How does a helical binder grip a surface of short strands and loops, where oily side chains lie among polar groups and exposed backbone? It has to cover the former without stranding the latter, since a polar group shut away from water needs a new hydrogen-bond partner. Our target is a DUF4314 domain-containing protein from Phyllobacteriaceae. All structures and outcomes here are computed, so real binding may differ.

The target: MLDPLYRAGDRLELVHMPDDPSPIPVGTKGTVAMDSTHIGKGRWQTAMKWDNGRTLSIVSPEDKVRILPNDEDSSVAPNDI

The starting design, a 72-residue minibinder that meets it with helices 1 and 3: SDPEAFTNFALKAWQRIVQDREEGKDVKKSIRFLIAALKFVLPNSGGMSPDMVYNLNIILSHAEELLKEEEQ

Could Q15H/H62N strengthen binding? Prediction: no, it likely weakens it greatly. On helix 1, H15 still touches the target's T37 but lacks glutamine's hydrogen bond to it, and the binder's W14 loses its bond to the target's H38 backbone. On helix 3, N62 stays against the target's I39. The lost bonds are plausible culprits, though neither mutation can be blamed individually.

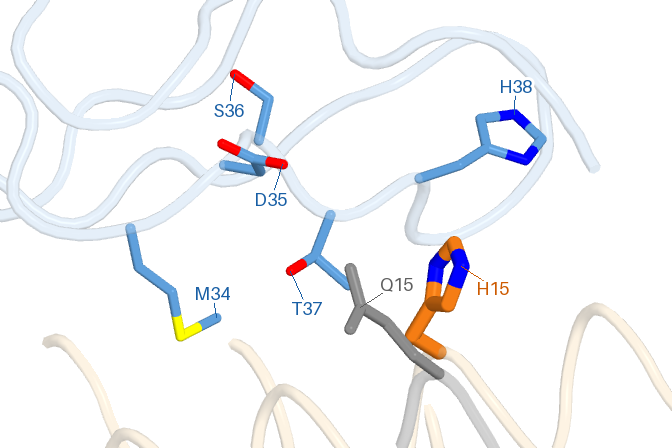
Q15H near target residues D35, T37 and H38, with the old side chain gray, the new one orange and the target blue. In every panel, a dashed line is a polar contact in that particular model; some don't hold up in repeat predictions, and the text doesn't count them.

Should we consider W14Q/I58V a downgrade from the starting design? Prediction: no, a large upgrade, and it becomes the working design. Tryptophan lay against the target's I39 and bonded to its H38 backbone; the slimmer glutamine meets T37 and hydrogen-bonds to Q45 instead. V58 keeps isoleucine's contacts with the target's Q45 and V59. The binder's L11 now reaches the target's A47, and its Q15 bonds to the D35 backbone. Helix 1 seems better seated, but the credit belongs to the pair.

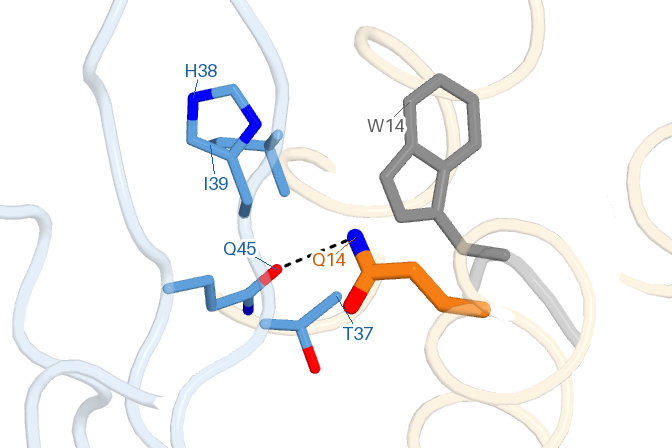
W14Q among target residues T37, H38, I39 and Q45.

Does M52V improve the fit at the interface? Prediction: no, binding is essentially unchanged, so the working design stands. This helix 3 methionine has no lasting contact, and valine only grazes the target's T55.

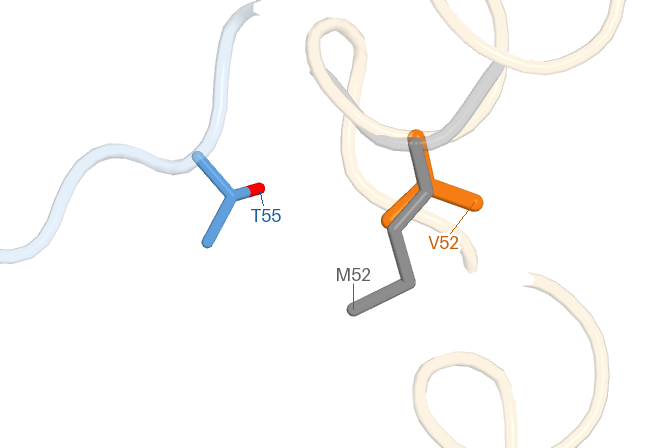
M52V beside the target's T55.

Could K12I/D51E tighten the complex? Prediction: no, it likely loosens it considerably. Isoleucine, like lysine, rests against the target's M34. On helix 3, D51 forms a salt bridge with the target's R54 and hydrogen-bonds to the backbone of T55 and L56. Glutamate keeps all but the L56 bond. Its extra carbon may misplace the carboxylate, although K12I could also contribute.

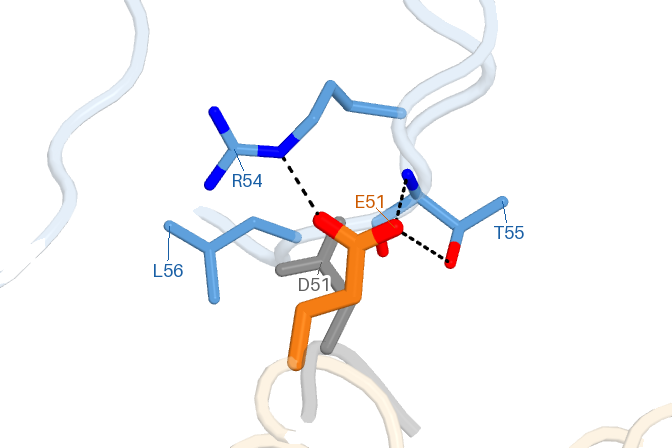
D51E facing target residues R54, T55 and L56.

Is Q15L a step down from the working design? Prediction: yes, a steep one. Glutamine lies along the target's M34 and hydrogen-bonds to T37 and the D35 backbone. Leucine can make neither bond and merely brushes T37, while the binder's Q14 loses its bond to the target's Q45. New salt bridges elsewhere apparently cannot replace this polar network.

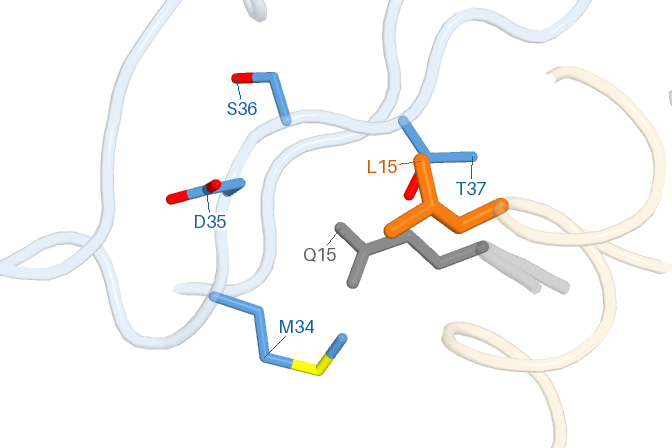
Q15L near target residues M34, D35 and T37.

Does M52H make the surfaces more complementary? Prediction: no, binding holds level. Histidine, like valine, adds only a glancing contact with the target's T55, suggesting that this position lies at the margin.

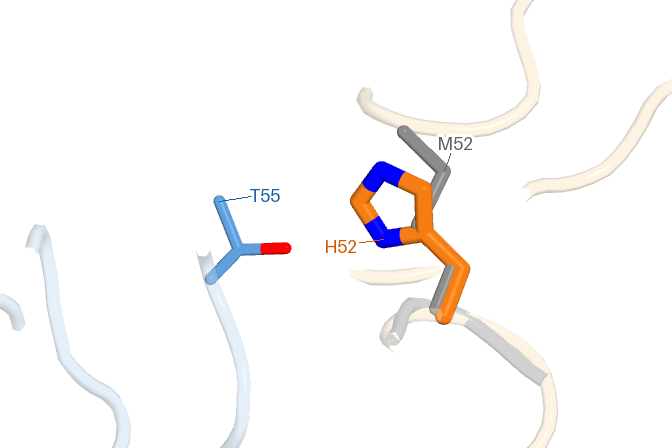
M52H beside the target's T55.

Could D2N raise affinity? Prediction: no, it likely stays level. The mutation removes a charge from a loop at the binder's N-terminus, where neither side chain holds on to the target.

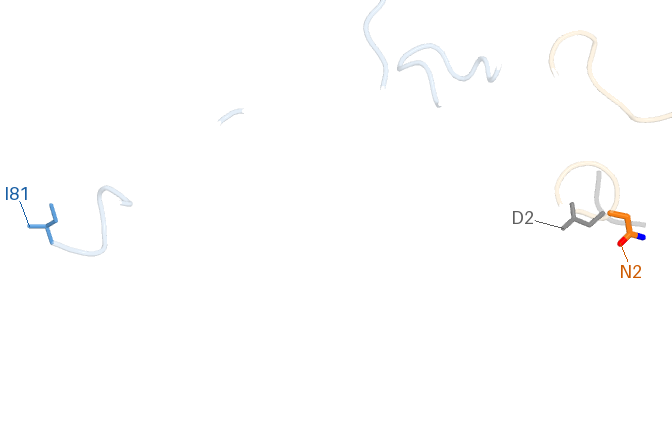
D2N shown with the target's I81.

Would V58Q set the working design back? Prediction: no, it is a sideways move, and valine stays. Valine sits against the target's Q45 and V59, whereas glutamine only skims these and S57. The binder's N55 also sheds some contacts, so the contacts alone do not explain the even result.

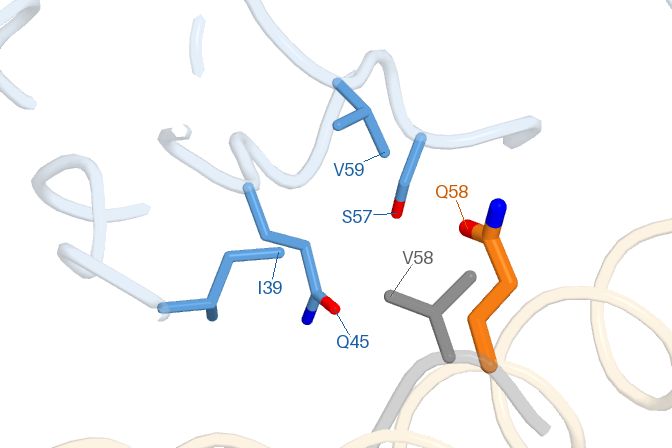
V58Q among target residues Q45, S57 and V59.

Does K12R/D51V give a closer match to the target? Prediction: no, binding worsens sharply. The complex cannot be placed reliably, leaving no new contacts to read. Arginine preserves the binder's positive charge near the target's M34, while valine can reproduce neither aspartate's salt bridge nor its hydrogen bonds. That makes D51V the likelier cause, without proving it.

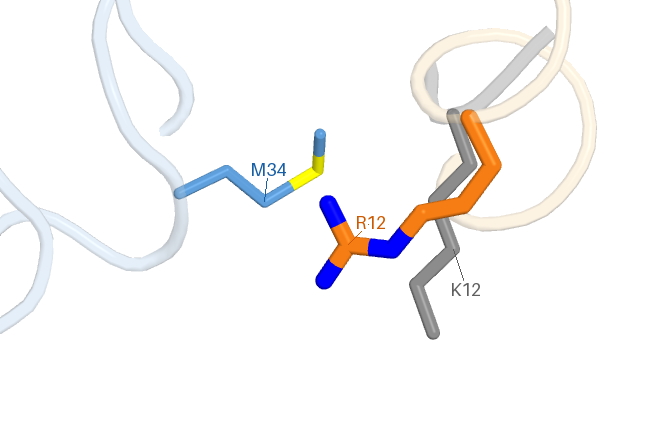
K12R beside the target's M34, with the variant laid onto the working design's pose.

Could H62I boost binding? Prediction: no, it likely reduces it. Isoleucine touches the target's I39, as histidine does, and pairing oily side chains sounds sensible. Yet the binder shifts: its Q14 leaves the target's T37 and Q45, and its L11 leaves A47. A change on helix 3 can apparently unseat helix 1.

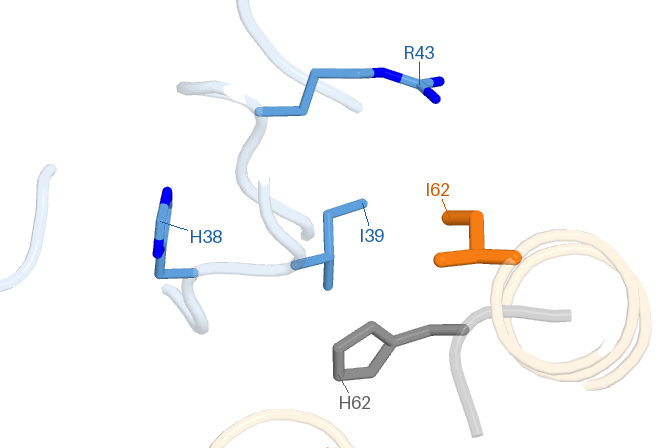
H62I near target residues H38, I39 and R43.

Should Y54K count as a downgrade? Prediction: no, essentially a lateral move, and tyrosine stays. On helix 3, lysine keeps the contact with the target's L56 and adds a salt bridge to D20. Perhaps water competes for these charges, or the bridge just offsets the lost ring.

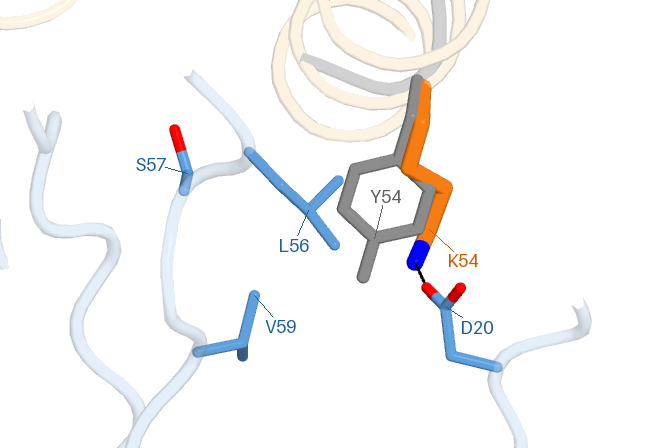
Y54K near target residues D20 and L56.

Does Q14M improve complementarity? Prediction: no, binding worsens. Methionine trades the target's T37 for I39 and gives up the hydrogen bond to Q45. The binder's Q15 also loses the target's M34 and its bond to the D35 backbone, so an oily side chain here seems to disturb its neighbor too.

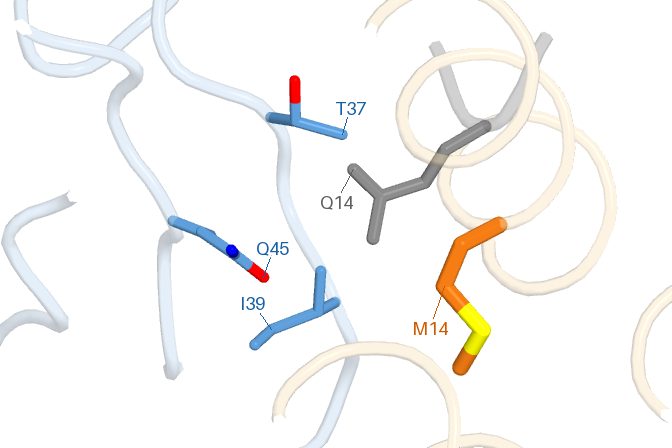
Q14M among target residues T37, I39 and Q45.

Could Q14K strengthen the grip? Prediction: no, it likely weakens it severely. Lysine retains the contact with the target's T37 and the bond to Q45, even adding I39. However, the binder's Q15 loses its bonds to the target's D35 and T37. Bonding to Q45 is evidently insufficient; lysine's length or charge may disrupt the surrounding network.

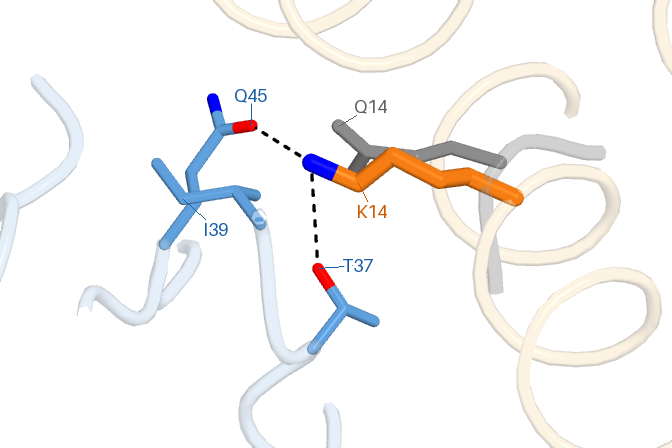
Q14K among target residues T37, I39 and Q45.

Is D51P a downgrade from the working design? Prediction: yes, a large one, with no dependable bound arrangement. Proline has no carboxylate for the target's R54 or the T55 and L56 backbone. This variant isolates position 51, though proline may also distort the binder's helix.

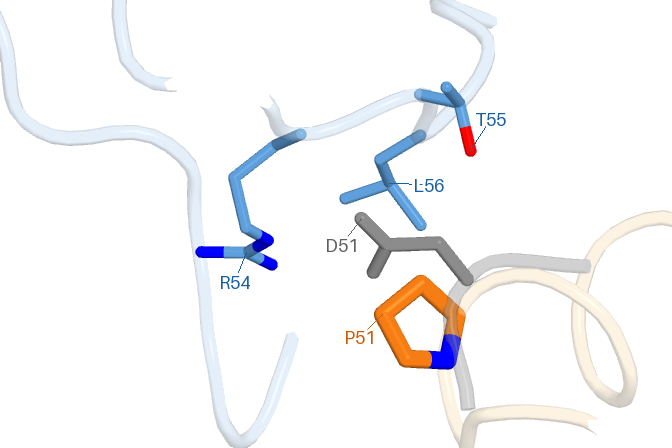
D51P by target residues R54, T55 and L56, with the variant laid onto the working design's pose.

Does L11F fit the interface better? Prediction: yes, binding improves, and F11 joins the working design. On helix 1, leucine touches the target's M34 and A47; phenylalanine keeps both and extends to Q45. The ring probably fills the space above the small alanine more fully. The binder's Q15 loses its bond to the target's T37, but keeps the one to D35.

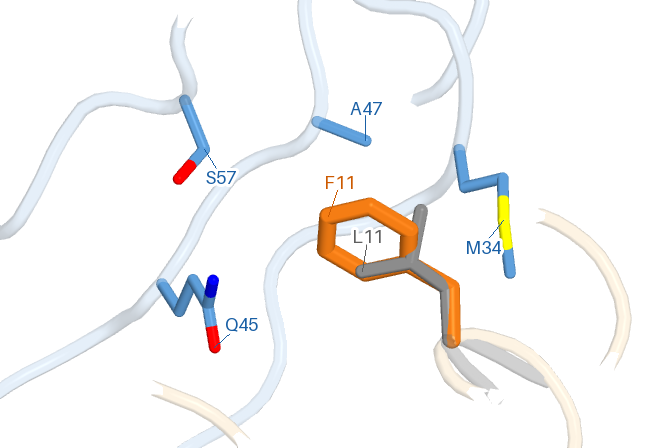
L11F among target residues M34, Q45 and A47.

Could E22M/E65Q increase affinity? Prediction: no, it likely stays level, so neither is kept. On helix 1, methionine adds the target's L2 to glutamate's contact with M1, and the binder's Q15 regains its bond to the target's T37. On helix 3, Q65 forfeits the salt bridge with the target's K41. These changes may cancel, or each may matter little.

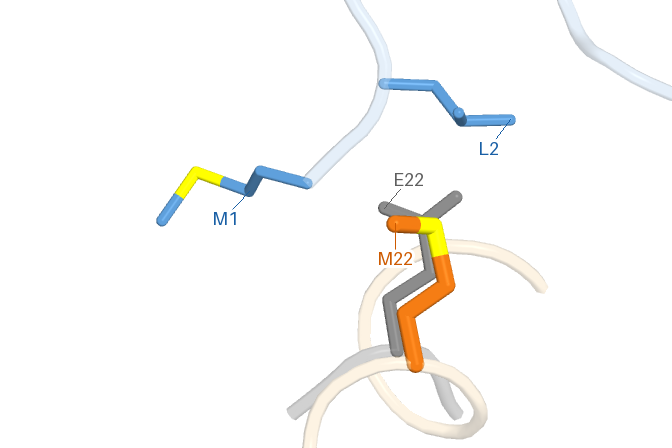
E22M beside target residues M1 and L2.

Does N55S rank below the working design? Prediction: yes, it is a downgrade. Serine preserves this helix 3 position's hydrogen bonds to the target's Q45 and S57, but loses the T55 backbone bond and the snug contact with L56 and S57. It is probably too short to span this stretch.

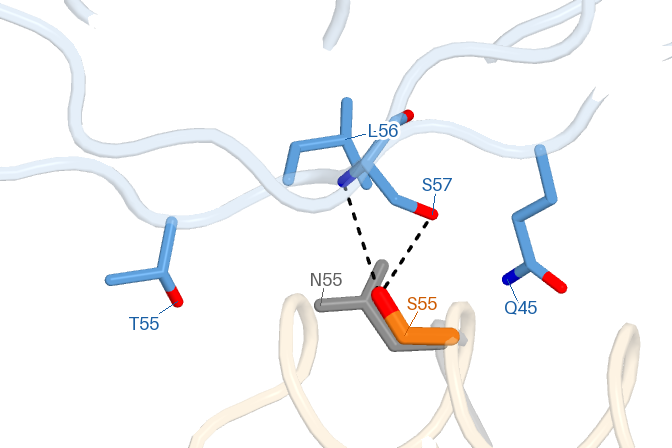
N55S among target residues Q45, T55, L56 and S57.

Does Q14T/D51V improve the match between the surfaces? Prediction: no, binding worsens greatly, and no trustworthy pose emerges. Threonine may be too short to reach the target's Q45, and valine again removes the carboxylate facing R54. Either could be responsible.

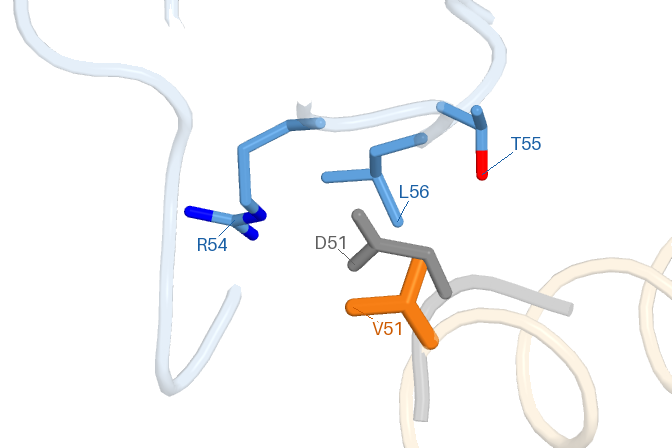
D51V by target residues R54, T55 and L56, with the variant laid onto the working design's pose.

The best design overall carries L11F/W14Q/I58V. It has a confidently modelled interface and is predicted to bind far better than the start.

Its sequence: SDPEAFTNFAFKAQQRIVQDREEGKDVKKSIRFLIAALKFVLPNSGGMSPDMVYNLNVILSHAEELLKEEEQ

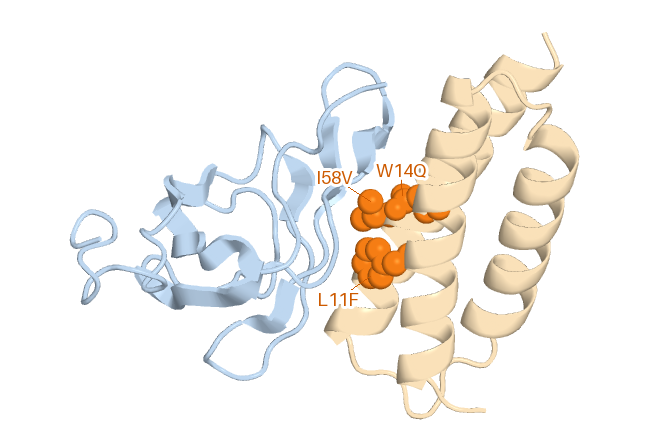
The final complex, target pale blue and binder pale orange, with side chains that differ from the start as orange spheres.

So what does this target want? On the binder's helix 1, the predictions favor an aromatic ring at 11, covering the target's M34, Q45 and A47, and glutamines at 14 and 15, bonding to the target's Q45 and D35 backbone. On helix 3, they favor aspartate at 51 and asparagine at 55, whose short polar side chains engage the target's loop from R54 to S57, and histidine at 62 against its I39. Binder positions 2, 52, 54 and 58 tolerate the alternatives tried, while added peripheral contacts bring no clear gain. The predictions argue against oily replacements for the glutamines or H62, lysine at 14, shortening N55, and giving up D51.